Side-chain recognition between a nanobody and the acyl carrier protein MmaB

The target was MmaB from Mycobacterium marinum: MADPVRQRILLAVCDVLYIDETDLIDGDATDLRDLGLDSVRFVLLMKRLGVDRESELPSRLAENLSIEGWVSELSQSELESPT

The starting binder was a 126-residue nanobody: QVQLQESGGGLVQAGGSLRLSCAASGRSFSFLAMGWYRQAPGKEREFVATIGALGSADYADSVKGRFTISRDNAKNTVYLQMNSLKPEDTAVYYCAALDLSLLRGSLRRESTYDYWGQGTQVTVSS

The two are predicted to dock like this:
Amino acid sequence: MADPVRQRILLAVCDVLYIDETDLIDGDATDLRDLGLDSVRFVLLMKRLGVDRESELPSRLAENLSIEGWVSELSQSELESPT
Amino acid sequence: QVQLQESGGGLVQAGGSLRLSCAASGRSFSFLAMGWYRQAPGKEREFVATIGALGSADYADSVKGRFTISRDNAKNTVYLQMNSLKPEDTAVYYCAALDLSLLRGSLRRESTYDYWGQGTQVTVSS
Repeated sequence: MADPVRQRILLAVCDVLYIDETDLIDGDATDLRDLGLDSVRFVLLMKRLGVDRESELPSRLAENLSIEGWVSELSQSELESPT
Repeated sequence: QVQLQESGGGLVQAGGSLRLSCAASGRSFSFLAMGWYRQAPGKEREFVATIGALGSADYADSVKGRFTISRDNAKNTVYLQMNSLKPEDTAVYYCAALDLSLLRGSLRRESTYDYWGQGTQVTVSS
């Protein structure tokens, strides 16, 4: 089964950056800035992914701009808020 | 809303260095683009530098290589390091901010920014 957190991030990134998964030259480690991520697209992605703008999460996500980095950060956040 | 407070201005000799700070309060700093503008006596306010949420910086040609903009999200502060100062750099320096979720247009344009500080004077003597 695909990781649901990874899938959500991948779909959002592909939609906002107008890319598909084959553009990820280094797989999940691909630097999203190489694929057109800028400050505007980053804020759009934070809104799309439901990231709380008042939390520390946006700052941590901005420090590692890759799908694998975002999977790591958002998987930990999801575990801290079970329902 | 966002409130901005500049500091660090002063008198410095040509060739010297100075670091300006701008502390932001109010809304979350991580969603702000931050910029520096300056206005010399009798002149229009001009773009100096801008820094996006991801730390990508852009500079006016007249300051490239001498000025560095940076941000510290933990302190809600943006900085302008000014090296190799010239008398032509004499101006009031203003900090500006924009919530990037509302961005329409260029971060170089003065009218793009909704929030402004009071300014800090930088004077470079020959």

The site combined nonpolar target residues, including Phe42, Val43, Met46 and Pro58, with polar Ser39 and charged Lys47, Arg53 and Glu54. All three nanobody binding loops, CDR1 to CDR3, reached it. Numbering is sequential along each chain and follows no antibody scheme. None of these binders was made or assayed, and all structures and outcomes were computed. Each design modified the current lead, initially the starting nanobody.

The first replacement, Arg27Asn, removed a CDR1 arginine lying near the like charge of target Arg53. Carrying it, the binder was essentially unchanged in predicted binding, and arginine was retained. Asn27 lay against target Glu54 and hydrogen-bonded to it, but this and the relief of repulsion apparently brought no net benefit.

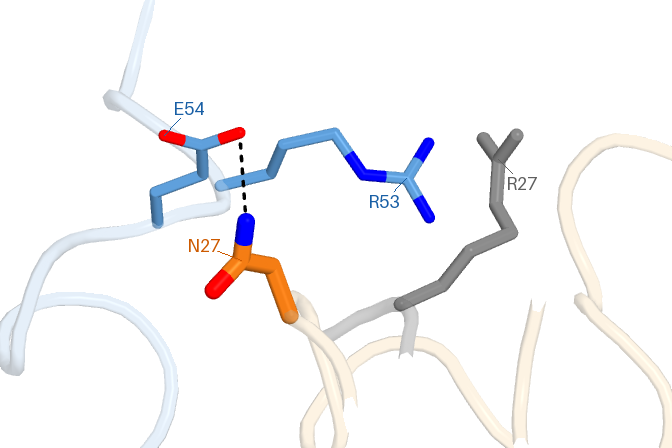
Arg27Asn near target Arg53 and Glu54, with the old side chain gray, the new one orange and target residues blue. Here and below, any dashes link polar atoms that lie close in one sampled model; the discussion ignores those that don't recur across predictions.

Gly52Asn + Leu54Val altered CDR2. Gly52 had grazed target Ser39, while Leu54 had contacted target Leu37, Asp38, Ser39, Phe42, Ala62 and Leu65, with a backbone hydrogen bond to Ser39. Predicted binding worsened, and the pair was dropped. The binder could not be placed reliably. Valine may have been too short to span leucine's patch, although neither replacement was examined alone.

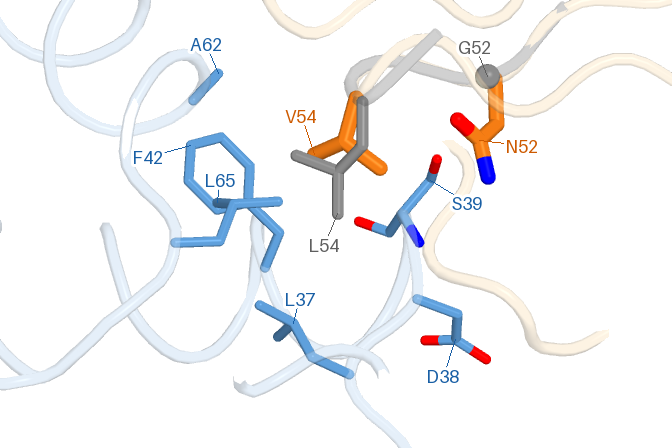
Gly52Asn + Leu54Val laid onto the earlier pose, near target Leu37, Ser39, Phe42 and Leu65.

Gly52Leu + Ala53Pro changed the same glycine and its neighbor, whose backbone had hydrogen-bonded to target Ser39. The prediction was better, and this design became the current lead. Both new side chains rested on Ser39, and binder Leu100 gained contact with target Val40. Added packing, and perhaps a stiffer loop, seemed to outweigh the lost hydrogen bond.

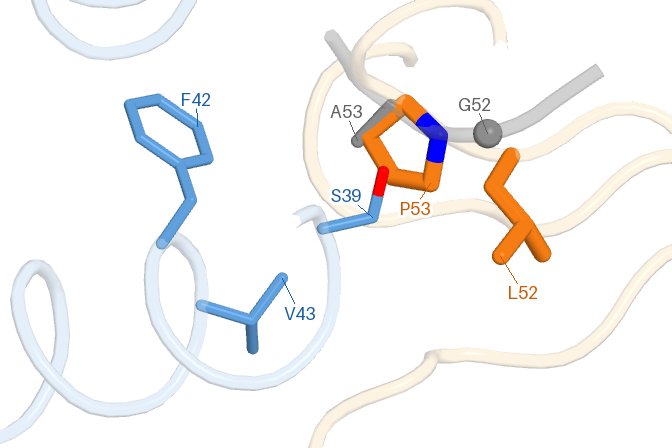
Gly52Leu + Ala53Pro with target Ser39, Phe42 and Val43.

Leu32Tyr + Ser101Asp replaced a CDR1 leucine lacking steady target contact and a CDR3 serine that had only brushed target Val43, Lys47 and Arg53. When the pair was modeled, the complex was stabilized, and both were kept. Asp101 packed against Lys47 and formed a salt bridge with it, Tyr32 skimmed Arg53, and binder Ser28 gained packing and a backbone hydrogen bond with target Glu54. Charge pairing plausibly helped, though the two contributions were not separated.

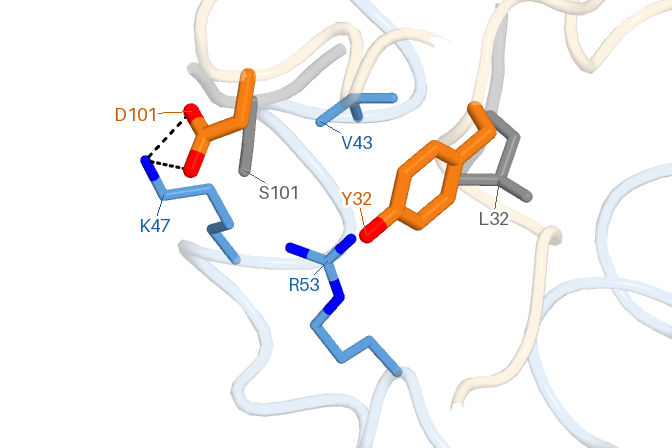
Leu32Tyr + Ser101Asp with target Val43, Lys47 and Arg53.

Leu100Val shortened a CDR3 side chain that had rested on target Ser39, Val40 and Val43. For predicted binding it was detrimental, and leucine stayed. Val100 still touched both target valines but no longer Ser39, suggesting that leucine's extra reach was useful.

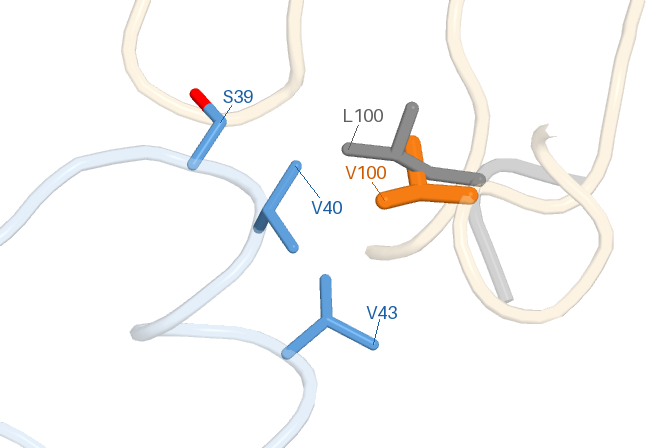
Leu100Val with target Ser39, Val40 and Val43.

Leu100Phe offered that same surface an aromatic ring. The binder was impaired in predicted binding relative to the current lead, which stood. Phe100 touched target Ser39 and Val40, leaving Val43 to binder Asp101, and binder Ser28 lost its backbone hydrogen bond to target Glu54. The bulkier ring may have shifted the binder's seating.

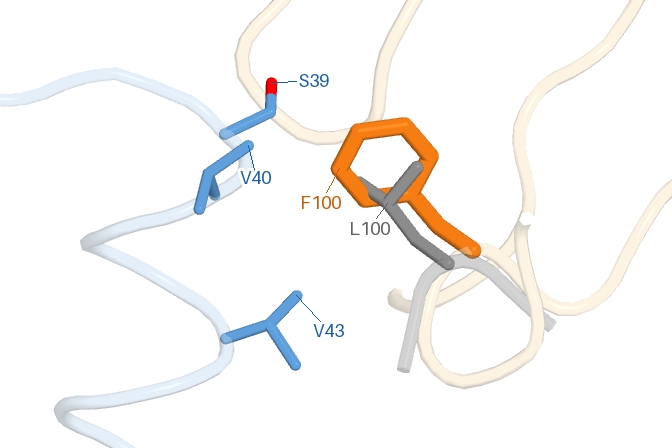
Leu100Phe with target Ser39, Val40 and Val43.

Arg27His replaced an arginine that, while still near target Arg53, now formed a salt bridge with target Glu54. Computed binding worsened, and the replacement was discarded. His27 touched Glu54 without the bridge, and binder Ser28 lost its hold on that glutamate. These losses might explain the contrast with Arg27Asn, which was tried before those interactions had formed.

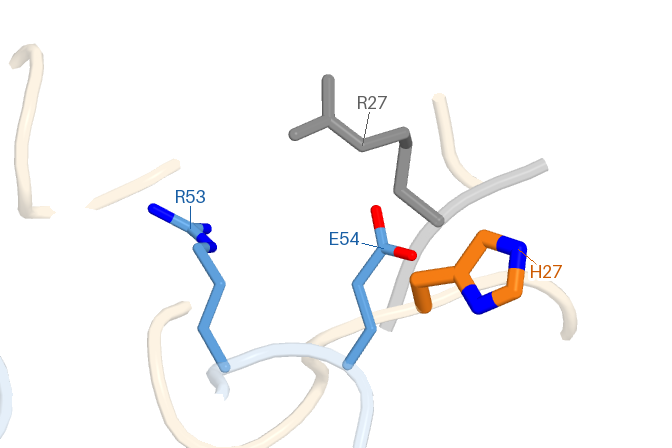
Arg27His with target Arg53 and Glu54.

Pro53Thr + Leu54Arg exchanged the proline on target Ser39 and the leucine on the patch around target Leu37, Phe42 and Leu65. The prediction was far worse, and neither was kept. No dependable binding geometry emerged. Placing a charge on a largely nonpolar patch was a likely cost, and losing proline's rigidity may have added to it.

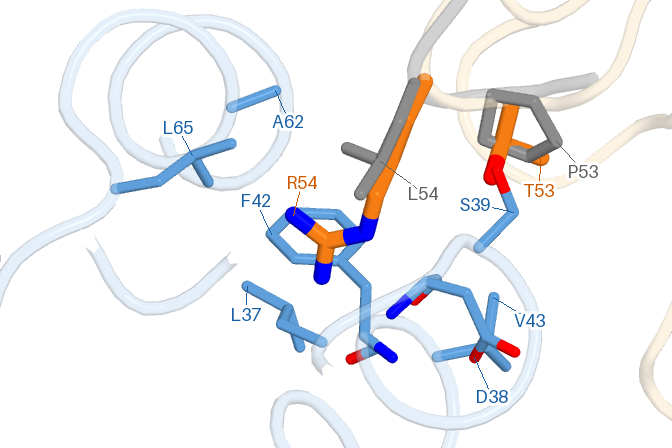
Pro53Thr + Leu54Arg laid onto the earlier pose, near target Leu37, Ser39, Phe42 and Leu65.

Leu54Ser changed only the leucine on that patch. The modeled complex was greatly destabilized, leaving the current lead in place. The binder's position became uncertain, presumably because a small polar side chain could not supply the hydrophobic surface that leucine had buried.

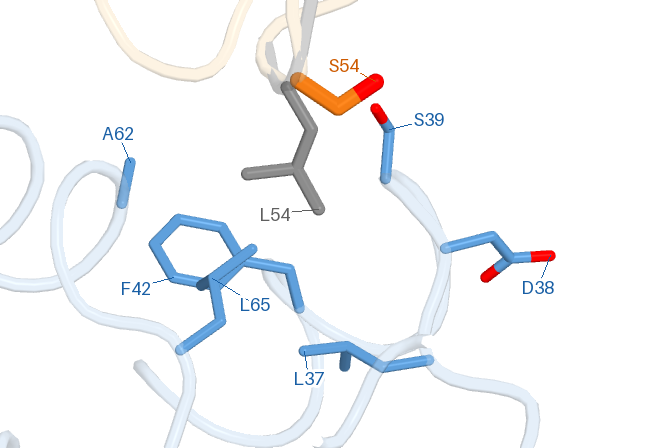
Leu54Ser laid onto the earlier pose, near target Leu37, Phe42, Ala62 and Leu65.

Phe31Gln removed a CDR1 ring that had lain against target Val43, Met46, Arg53 and Pro58. As far as predicted binding went, it was severely detrimental, and phenylalanine remained. New contacts could not be assigned with confidence. A flexible polar amide was probably a poor substitute for a broad nonpolar ring in these surroundings.

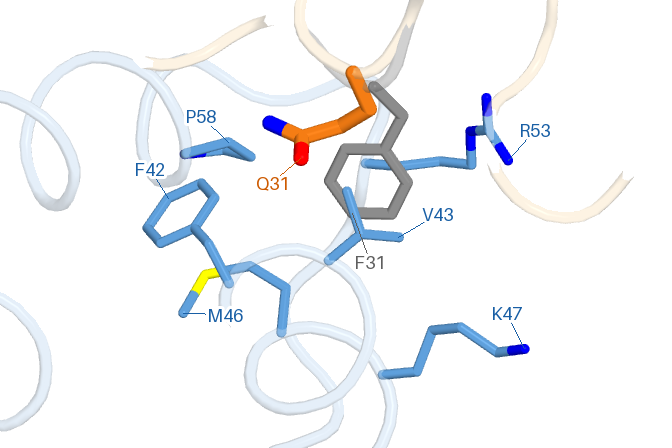
Phe31Gln laid onto the earlier pose, near target Val43, Met46, Arg53 and Pro58.

Ser30Met lengthened the adjacent CDR1 residue, which in the current lead touched target Pro58. Carrying it, the binder was improved in predicted binding and took over as the current lead. Met30 reached target Phe42 and Ser59 as well as Pro58, probably burying more nonpolar surface. Binder Ser28 traded its contacts with target Glu54 for contacts with target Arg53, which also gained a salt bridge from binder Asp101.

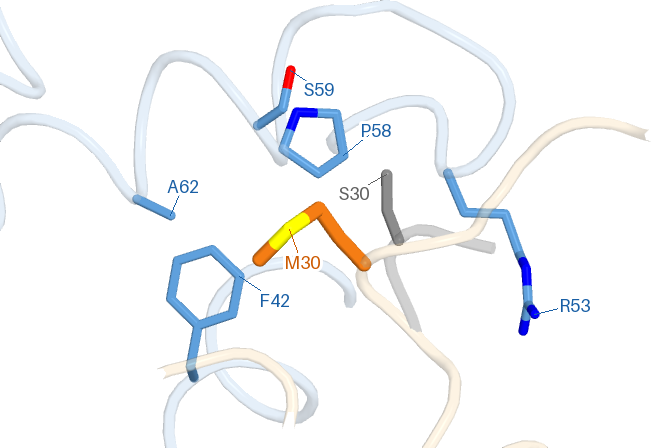
Ser30Met with target Phe42, Arg53, Pro58 and Ser59.

Leu52Arg + Asp101Ser replaced the leucine on target Ser39 and the aspartate bridging target Lys47 and Arg53. Predicted binding worsened sharply, and the pair was set aside. Arg52 still met Ser39, but Ser101 made only glancing contacts and binder Leu100 lost target Val43. The missing salt bridges were a plausible cause, possibly compounded by the added positive charge.

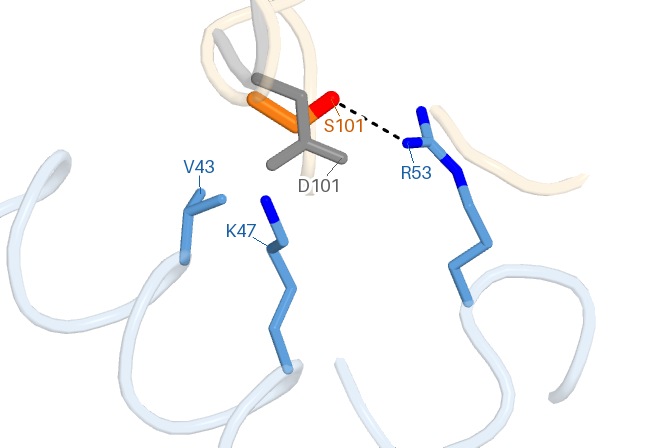
Asp101Ser with target Val43, Lys47 and Arg53.

Ser28Asn + Asp101Ala changed that aspartate together with the serine hydrogen-bonded to the backbone and side chain of target Arg53. The computed verdict was worse, so both were dropped. Asn28 scarcely reached Arg53 and Ala101 only grazed it and target Val43, although binder Leu100 regained target Ser39. Lost hydrogen bonds, lost salt bridges or both could have been responsible.

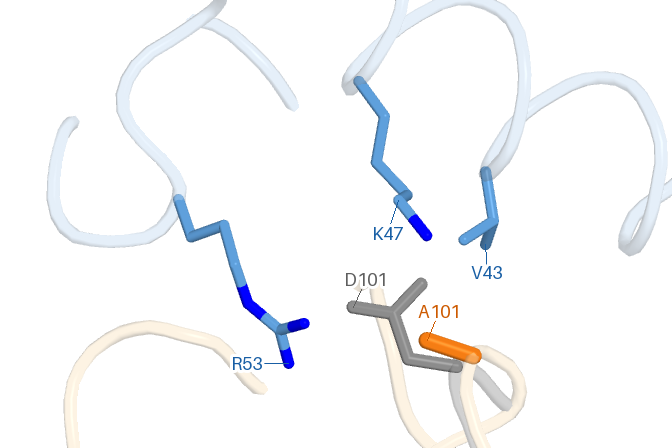
Asp101Ala with target Val43, Lys47 and Arg53.

Met30His + Leu52His replaced the methionine on target Phe42, Pro58 and Ser59 and the leucine on target Ser39. When this design was modeled, the complex was strongly destabilized, and the current lead was retained. Without a reliable arrangement, contacts could not explain the result. Rigid, polar imidazoles may have fitted poorly where flexible nonpolar chains had packed.

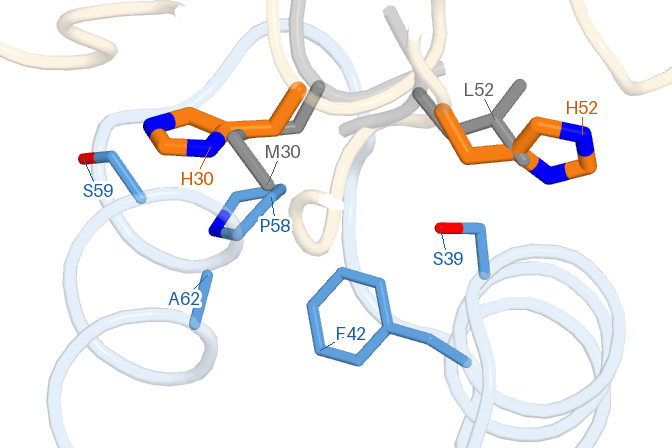
Met30His + Leu52His with target Ser39, Phe42, Pro58 and Ser59.

Phe31Trp + Leu54Arg enlarged the ring beside target Met46 and Pro58 and put a charge in place of the leucine on target Leu37, Phe42 and Leu65. The combination was highly detrimental to predicted binding and was not kept. The binder had no well-defined placement. Arg54 had also appeared in an earlier steep decline, so tryptophan's own effect remained unknown.

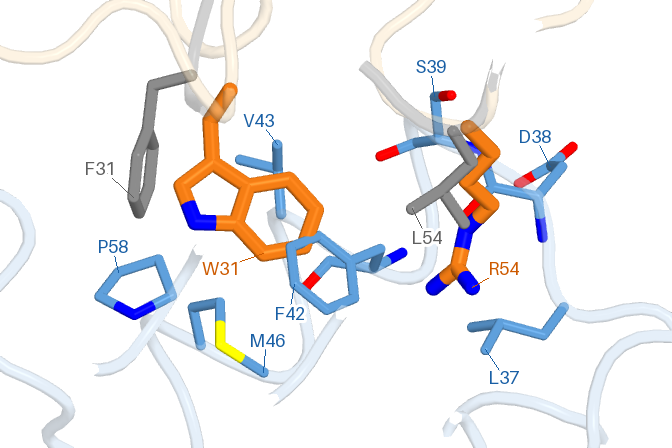
Phe31Trp + Leu54Arg laid onto the earlier pose, near target Leu37, Phe42, Met46 and Pro58.

Leu54Tyr placed a phenol ring where leucine had covered target Leu37, Asp38, Ser39, Phe42 and Leu65. The binder was greatly impaired in predicted binding, and leucine stayed. No trustworthy pose was obtained. Alongside the other replacements here, this suggested that the patch needed a particular aliphatic shape that bulk alone could not provide.

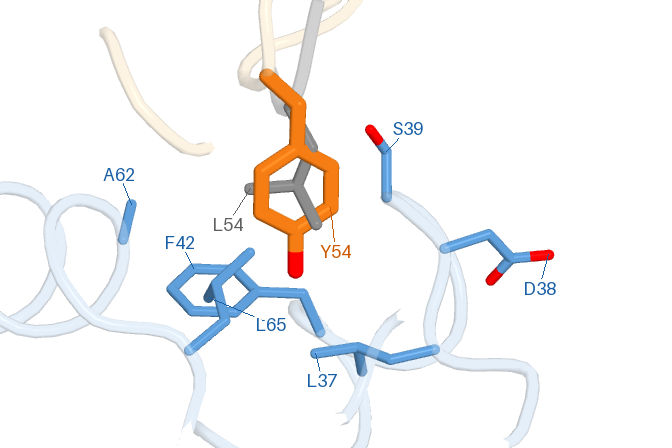
Leu54Tyr laid onto the earlier pose, near target Leu37, Ser39, Phe42 and Leu65.

The best design overall carried Ser30Met + Leu32Tyr + Gly52Leu + Ala53Pro + Ser101Asp. It was predicted to bind far better than the starting nanobody, with moderate confidence in the modeled interface.

Its sequence was: QVQLQESGGGLVQAGGSLRLSCAASGRSFMFYAMGWYRQAPGKEREFVATILPLGSADYADSVKGRFTISRDNAKNTVYLQMNSLKPEDTAVYYCAALDLDLLRGSLRRESTYDYWGQGTQVTVSS

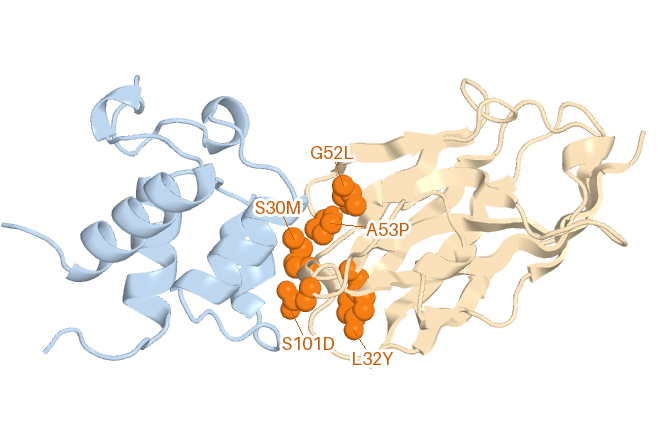
The final complex, with the target pale blue, the binder pale orange and side chains differing from the start as orange spheres.

The predictions favored a binder with two hydrophobic anchors: leucine at 54, on the patch around target Leu37, Phe42 and Leu65, and phenylalanine at 31, against target Val43, Met46, Arg53 and Pro58. Around these they favored flexible, nonpolar methionine at 30, the Leu52 and Pro53 pair over target Ser39, and leucine at 100 on target Val43. Target Lys47 and Arg53 were best met by acidic and hydrogen-bonding groups, with binder Asp101 bridging both and binder Asp99 and Ser28 also engaging Arg53. Tyr32 was carried along without evidence of a role of its own.

The predictions argued against small polar or aromatic side chains at 54, glutamine at 31, histidine at 27, and valine or phenylalanine at 100. Less directly, because the evidence came from paired replacements, they also disfavored valine or arginine at 54, arginine at 52, histidines at 30 and 52, and loss of the acid at 101.